# Nanobody design against a Gigasporaceae F-box protein

The target is an F-box domain-containing protein from Gigasporaceae.

Target sequence: MIFQSKSRQKQRRSYFQSLAPETFLQICTYLSPIDLLSLSKVCKQFYNDLSIVESSTTIQKIWQQSRLKFMPYRILGPPKGMNERNYIRLLIEEKCLFCGKKSRTSKTYWDIGVRACLSCFKKRTTTGYQLFCSDPTACKILRFIPYTKAKNGTKTYWKFLIKSKINEYNSLFENDRFEWFCQQSKQVESIECELASRWHEDYINKLK

Starting nanobody, numbered sequentially along its chain: EVQLVESGGGLVQAGGSLRLSCVASGINIDVHFIAWYRQPPGNERDWVATIFLFFIKYADSVKGRFTVSRDNAKNTLYLQMNSLEPEDTATYYCWDYDSDIWGQGTLVTVSS

Here is the predicted structure of the unmutated complex.
Amino acid sequence: MIFQSKSRQKQRRSYFQSLAPETFLQICTYLSPIDLLSLSKVCKQFYNDLSIVESSTTIQKIWQQSRLKFMPYRILGPPKGMNERNYIRLLIEEKCLFCGKKSRTSKTYWDIGVRACLSCFKKRTTTGYQLFCSDPTACKILRFIPYTKAKNGTKTYWKFLIKSKINEYNSLFENDRFEWFCQQSKQVESIECELASRWHEDYINKLK
Amino acid sequence: EVQLVESGGGLVQAGGSLRLSCVASGINIDVHFIAWYRQPPGNERDWVATIFLFFIKYADSVKGRFTVSRDNAKNTLYLQMNSLEPEDTATYYCWDYDSDIWGQGTLVTVSS
């Protein structure tokens, strides 16, 4: 197998695709996050093999170990509810989640775990003052919603998180609301700790 | 354009189960805030459940009995309804936050 010509390039591609699933996955353990993402775009078979992270500890470990090996300043794992593949996409892909455009104004908003350009962020967020003027009842639950600080210190909130929290509150029987407030307070403390860690890791990564 | 089409409604006895589907077009349900609502006969629409990215939330009245899931390959949102009660009788709608588009609804009737 020393000589390979252009006429045999089709056979080489078929050989790689014909590998046993276990052998394919073993090869994937050596690939960087960018390589894994590129490989998952080659064909439907590879996409399916690499995208089942939720149901396979092996696939999850492949993505995780790739991140840890090739991104040494990204030690924190995915936020709760996010799989390793999507976390790597969040860390690497420069496109805004909402519009798909690459923009130098894009940043990661850890409060909801997305990359968004400034335009899409502004469109989908509001301030406490704007919320007070438009929906004073929503202000009761504002303390339970994670926010992003603007450069001028203004707290900005994702409109769909506000809507979700209002829906929860309005669906409660009156006698359940006190316990709900207690649970929300505890949840916010946990979220604040996680967000602080995520922003710190981002800061460290920017120093490089 | 954005379209949402619900299906899977019908008549079921109390204690039974149904699975509703919401097929979306014009949007990618994986990145949209989508919710299930229901409108009981003669009443206003009530929120049932929401899914956005990896966040899923349920109204207390359905928590533990209803489950939201999605199939991104089919661009379809599901509502699995178990342990149905007569009070669950309603027309069920899916709704997209960004577009403010509602589906046409699917009727669920739970008989005693």

All structures and binding effects here are computed rather than measured, so they are best read as plausible estimates.

## Phe54Gly

Swapping Phe54 in the binder's CDR2 for glycine ranks lower than the parent sequence, which is the best design so far and here the starting nanobody. The phenyl ring lies against the target loop of Lys80, Gly81 and Met82. With glycine, the binder has no reliable placement. Lost cover on that loop or a floppier CDR2 could be responsible, and the swap is dropped.

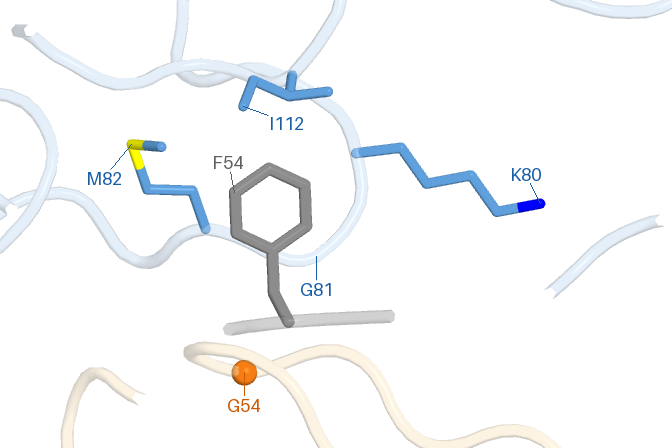
Phe54Gly beside target Lys80, Gly81, Met82 and Ile112, with the old side chain in gray, the new residue in orange and the target in blue. Throughout, dashed lines are the polar contacts of just the one model drawn; some don't hold up in repeat predictions, and the text doesn't count them.

## Phe33Leu, Phe52Gly and Ala59Leu

Together, Phe33Leu, Phe52Gly and Ala59Leu are predicted to bind far worse and are discarded. In the parent, Phe33 of CDR1 rests on target Phe160, Lys163 and Ser164. In CDR2, Phe52 meets target Ile112 and Phe160, while Ala59 grazes target Ser171. The variant's position is uncertain. Removing both rings from around target Phe160 is a plausible cause, though the swaps cannot be judged separately.

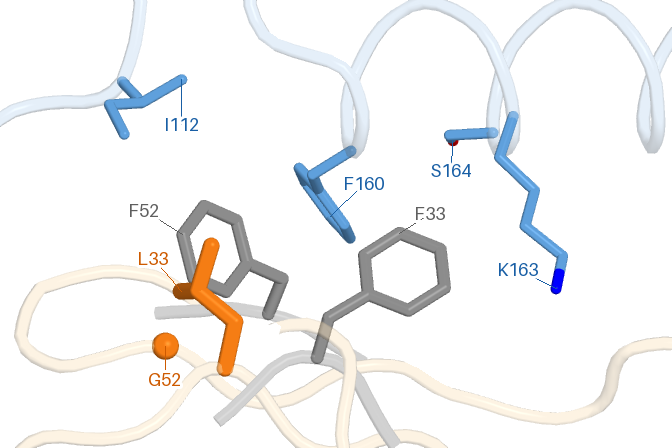
Phe33Leu and Phe52Gly with target Ile112, Phe160, Lys163 and Ser164.

## Phe52Trp, Phe54Ser and Phe55His

The design with Phe52Trp, Phe54Ser and Phe55His ranks lower, so the parent sequence stays. Trp52 keeps the contacts with target Ile112 and Phe160. Ser54, however, only brushes target Gly81, and His55 only skims target Ile112, where Phe55 sits snugly. The smaller, more polar side chains at 54 and 55 probably bury less of the target's surface.

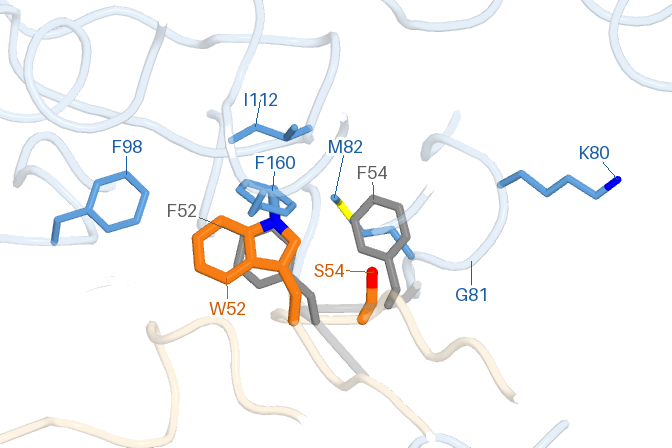
Phe52Trp and Phe54Ser with target Lys80, Gly81, Met82, Phe98, Ile112 and Phe160.

## Val31Leu, Phe52Trp and Phe54Gly

Predicted binding is worse with Val31Leu, Phe52Trp and Phe54Gly, and none is kept. The parent's Val31, in CDR1, leans on target Leu97, and its Phe52 and Phe54 reach target Phe160 and the Met82 loop. The new contacts cannot be read with confidence. Phe54Gly already ranks lower alone, and the added bulk at 31 and 52 does not rescue it.

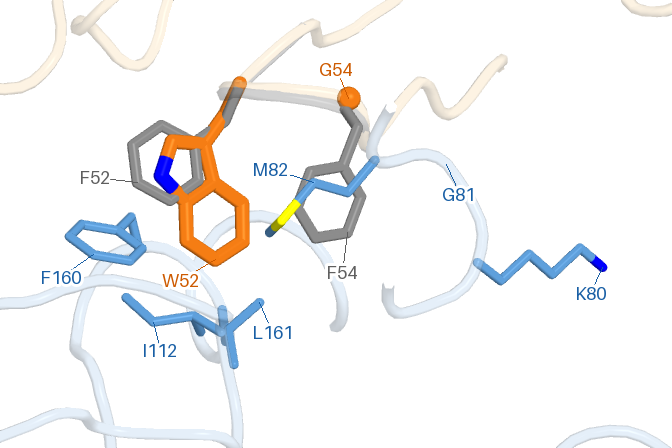
Phe52Trp and Phe54Gly laid onto the parent's pose, near target Gly81, Met82, Ile112 and Phe160.

## Phe33Met, Phe52Trp and Leu53Asp

Combining Phe33Met, Phe52Trp and Leu53Asp ranks far lower, leaving the parent unchanged. Both binder rings beside target Phe160 are replaced, and Leu53 of CDR2, which lightly touches target Leu97, Ile112 and Val114, becomes charged. No dependable arrangement of the complex emerges. A carboxylate is costly to bury among such nonpolar residues, but any of the swaps may contribute.

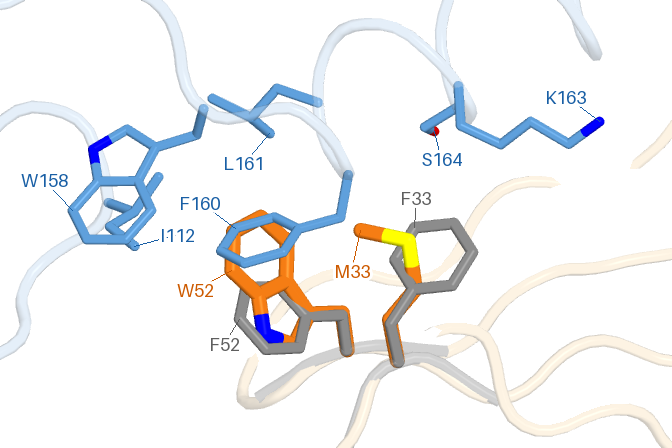
Phe52Trp and Phe33Met overlaid on the parent's pose, near target Ile112, Phe160, Lys163 and Ser164.

## Phe52Met

Phe52Met ranks about level with the parent sequence, which is retained. Methionine still contacts target Phe160, and its other partner shifts from target Ile112 to Phe98. A long, flexible hydrophobic chain can apparently stand in for the ring, so position 52 need not be aromatic.

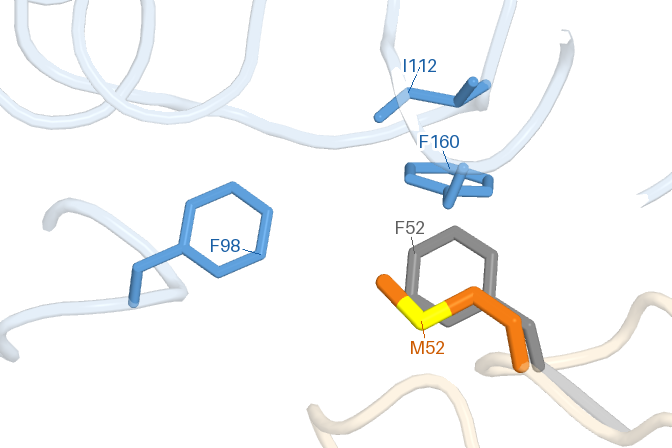
Phe52Met among target Phe98, Ile112 and Phe160.

## Phe52Arg, Phe54Asn and Phe55Met

With Phe52Arg, Phe54Asn and Phe55Met, the design is predicted to bind far worse and is set aside. The parent's phenylalanines cover a largely nonpolar patch that includes target Met82, Ile112 and Phe160. The variant cannot be placed reliably. A charge at 52 and an amide at 54 presumably suit this patch poorly, since both give up favorable contact with water on burial.

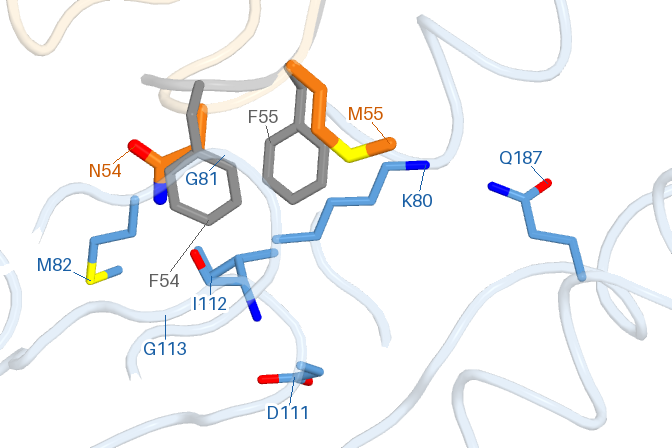
Phe54Asn and Phe55Met superimposed on the parent's pose, near target Lys80, Gly81, Met82 and Ile112.

## Thr50Lys

The single swap Thr50Lys ranks far lower and is dropped. Thr50, in CDR2, makes only glancing contact with target Asn167, and the lysine variant has no trustworthy pose. So faint a contact hardly explains the fall. There may simply be no room for a long, charged side chain.

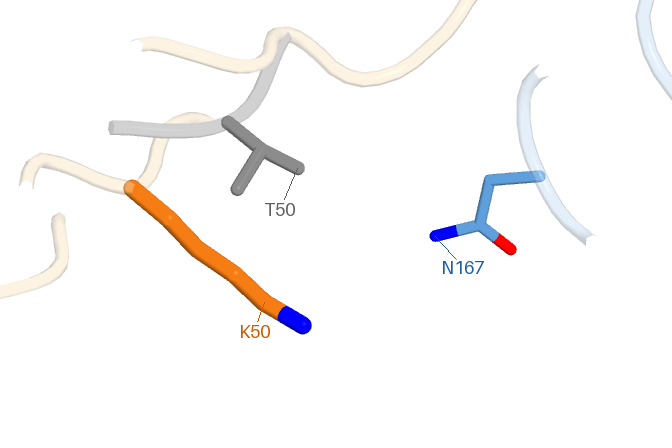
Thr50Lys next to target Asn167.

## Phe52Ala and Ser99Asn

Phe52Ala with Ser99Asn is predicted to bind worse, so neither is adopted. Ser99, in CDR3, has no consistent partner, whereas Phe52 presses against target Ile112 and Phe160. The variant's contacts are uncertain. Cutting the ring back to a methyl group is the likelier cause, although an effect of Asn99 is not excluded.

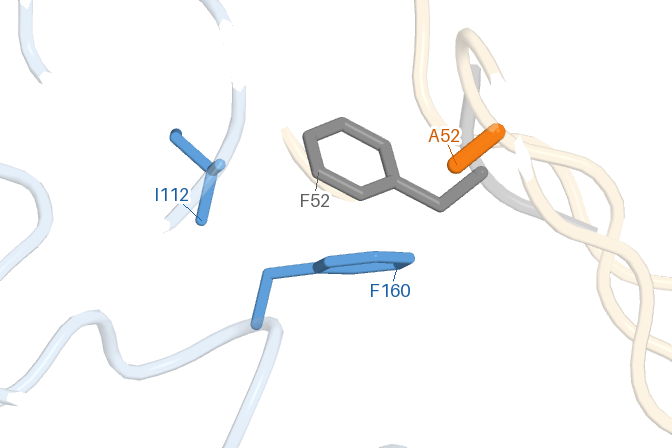
Phe52Ala with target Ile112 and Phe160.

## Tyr97Trp

Tyr97Trp ranks far below the parent sequence and is not kept. The tyrosine, in CDR3, lies along target Lys159, Phe160 and Lys163. With tryptophan, the prediction settles on no clear complex. The bulkier indole may fit poorly here, or the tyrosine's polar tip may be better suited to the lysines.

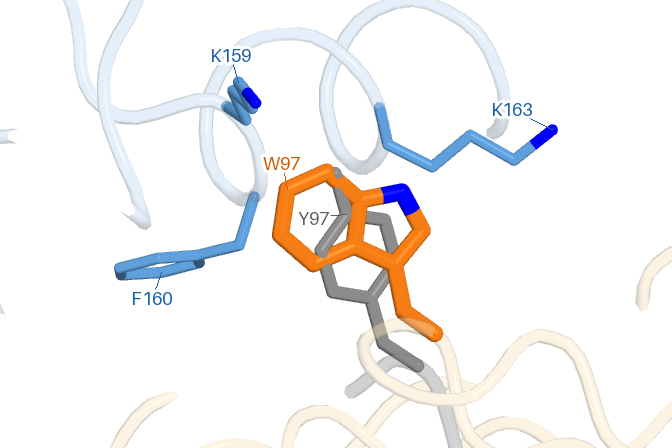
Tyr97Trp beside target Lys159, Phe160 and Lys163.

## Lys57Leu and Ala59Tyr

Predicted binding is far worse for Lys57Leu plus Ala59Tyr, and the parent stands. Lys57, in CDR2, forms a salt bridge with target Glu168 that leucine cannot make. Tyrosine adds a large ring where Ala59 just reaches target Ser171. Without a reliable pose, lost charge pairing and crowding both remain possible explanations.

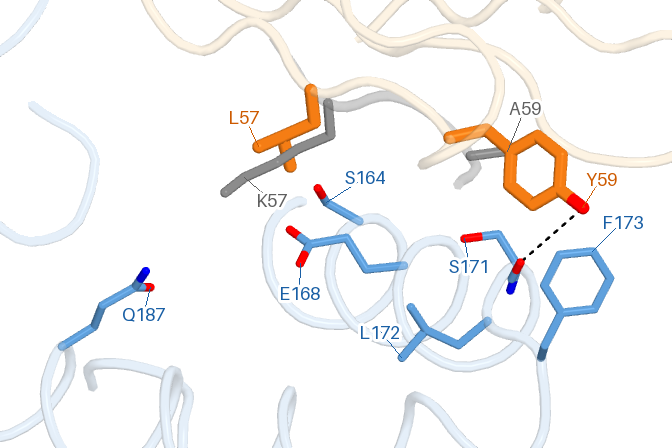
Lys57Leu and Ala59Tyr near target Ser164, Glu168, Ser171 and Leu172.

## Phe52Val

On its own, Phe52Val ranks lower, so phenylalanine stays. Valine holds on to target Phe160 but loses target Ile112. Elsewhere, binder Phe54 parts from target Lys80, and binder Tyr97 from target Phe160. Given that methionine is tolerated, position 52 seems to need reach as well as hydrophobicity.

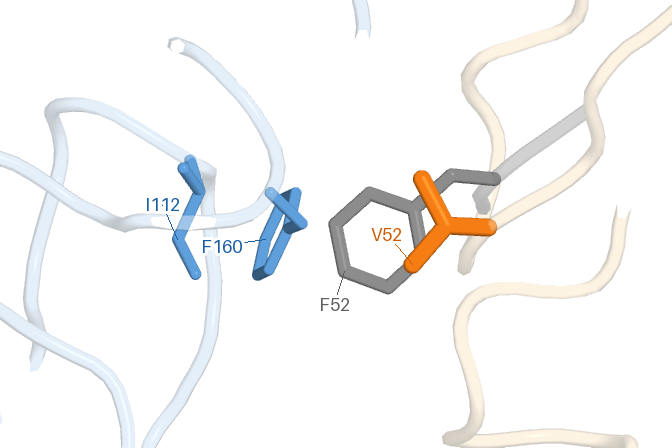
Phe52Val with target Ile112 and Phe160.

## Leu53Ile

Leu53Ile ranks higher, and this design becomes the parent sequence. Leucine only skims target Leu97, Ile112 and Val114, while isoleucine sits firmly against Leu97. The neighboring binder Phe54 gains target Ile112 and Gly113 and gives up Lys80. Because the two side chains are isomers, the gain probably comes from shape, with branching nearer the backbone seating CDR2 more closely.

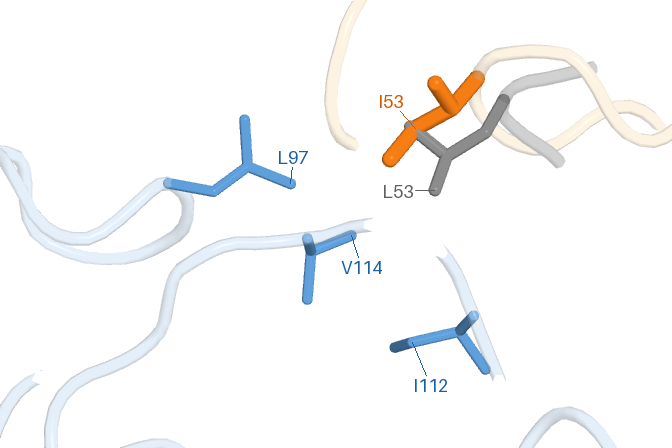
Leu53Ile among target Leu97, Ile112 and Val114.

## Asp30Glu and Lys57Thr

Added to the Ile53 parent, Asp30Glu and Lys57Thr are predicted to bind better, and both are carried forward. Asp30, in CDR1, has no stable partner, but Glu30 forms a salt bridge with target Arg89, plausibly thanks to its extra methylene. In this parent, Lys57 only brushes target Ser164 and Glu168, so there is no longer a salt bridge to lose. Thr57 keeps a light touch on Ser164. The new charge pair may explain the gain, but neither swap is tested alone.

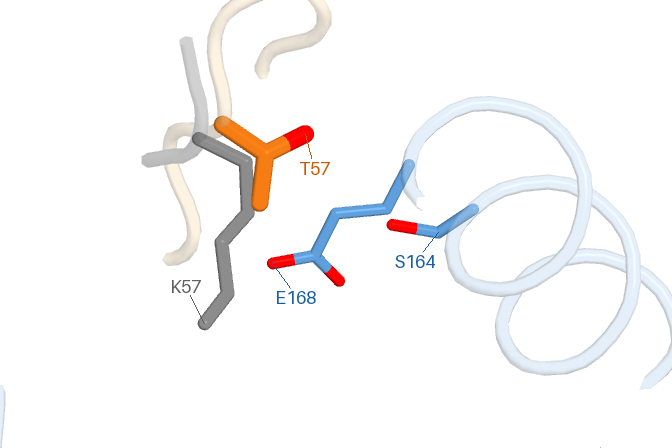
Lys57Thr beside target Ser164 and Glu168.

## Phe52Ala and Tyr97Trp

The pair Phe52Ala and Tyr97Trp ranks far lower than the updated parent and is discarded. Phe52 here contacts target Phe98, Ile112 and Phe160, of which alanine keeps only Phe160. Position 97 moves from target Lys163 to Lys159 and Phe160. Binder Phe55 also picks up target Phe160, evidently without making up the loss. The result agrees with the earlier designs containing either swap.

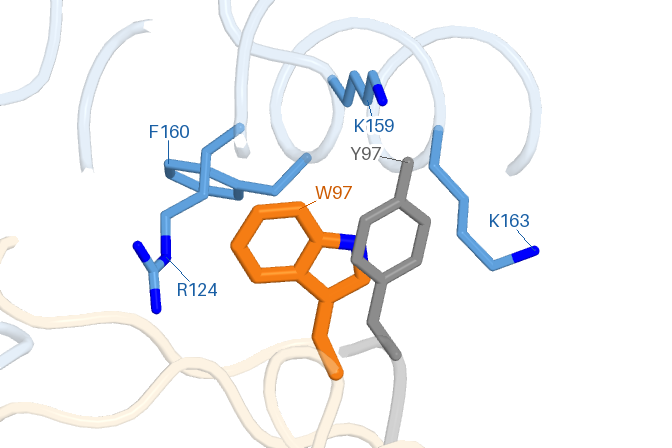
Tyr97Trp with target Arg124, Lys159, Phe160 and Lys163.

## Phe54Ile, Phe55Thr and Tyr97Glu

Phe54Ile, Phe55Thr and Tyr97Glu together rank higher, and all enter the parent sequence. Ile54 keeps the ring's contacts with target Gly81 and Met82 and adds Ile112. Position 55 trades target Ile112 for Leu161. Where Tyr97 simply lies against target Lys163, Glu97 forms a salt bridge with it. Binder Lys63, in the framework, also pairs with target Glu168, while binder Phe33 loses target Ser164. A branched hydrophobic residue appears sufficient at 54 in this setting, and the new charge pairs may add to the predicted binding.

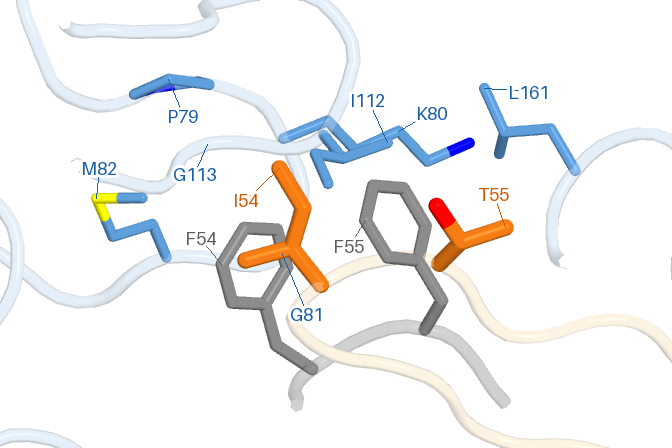
Phe54Ile and Phe55Thr with target Gly81, Met82, Ile112 and Leu161.

## Glu97Tyr

Restoring tyrosine through Glu97Tyr is predicted to bind worse, so glutamate remains. The ring rests against target Phe160 and Lys163, but the salt bridge to Lys163 disappears, as does the one between binder Lys63 and target Glu168. Binder Thr57 gains a hydrogen bond to target Ser164 and contact with Glu168, apparently too little to compensate. This swap isolates position 97 and supports a contribution from Glu97 itself, probably through its charge.

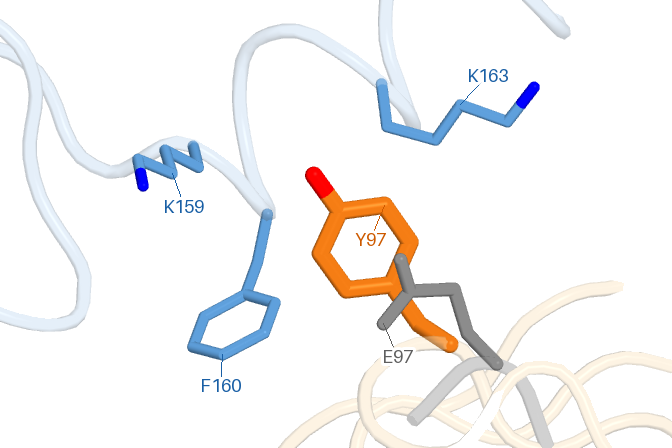
Glu97Tyr beside target Lys159, Phe160 and Lys163.

## Asp30Glu, Leu53Ile, Phe54Ile, Phe55Thr, Lys57Thr and Tyr97Glu combined

The best design overall carries these six swaps. It ranks far higher than the starting nanobody, and its interface is predicted with confidence.

Final sequence: EVQLVESGGGLVQAGGSLRLSCVASGINIEVHFIAWYRQPPGNERDWVATIFIITITYADSVKGRFTVSRDNAKNTLYLQMNSLEPEDTATYYCWDEDSDIWGQGTLVTVSS

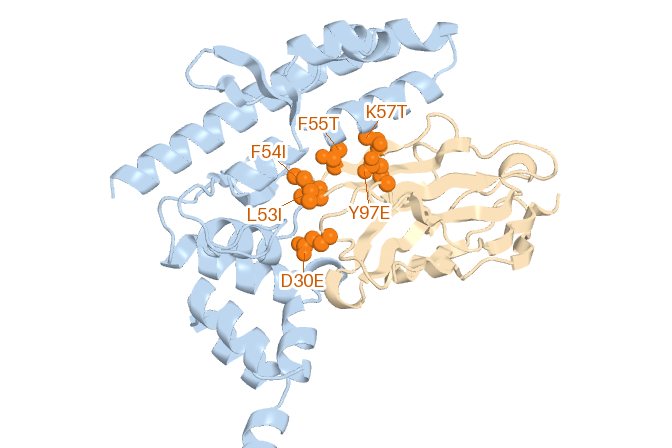
The whole final complex, with the target in pale blue, the binder in pale orange and the side chains that differ from the start as orange spheres.

## What the predictions favor

The predictions favor a hydrophobic center built from CDR1 and CDR2. Binder Phe33 and Phe52 meet target Phe160, Val31 covers target Leu97 and Phe98, and Ile54 reaches target Gly81, Met82 and Ile112. Position 52 does best with a long nonpolar side chain, either phenylalanine or methionine. Isoleucine is preferred over leucine at 53, and 54 appears to need hydrophobic bulk, with or without a ring.

Around that center, the favored design matches the target's charges: binder Glu30 with Arg89, binder Glu97 with Lys163, and binder Lys63 with Glu168. Of these, only Glu97 is tested alone. Threonines at 55 and 57 fit against target Leu161 and Ser164. Framework Trp47 lies along target Asn167, Glu168 and Ser171, and binder Asp60 makes a backbone hydrogen bond with Ser171, though neither position is varied.

The predictions disfavor short side chains at 52, glycine at 54, lysine at 50 and tryptophan at 97. Designs that put a charge at 52 or 53, replace Phe33 or enlarge Ala59 also rank far lower, but those warnings are less certain because each comes with other swaps.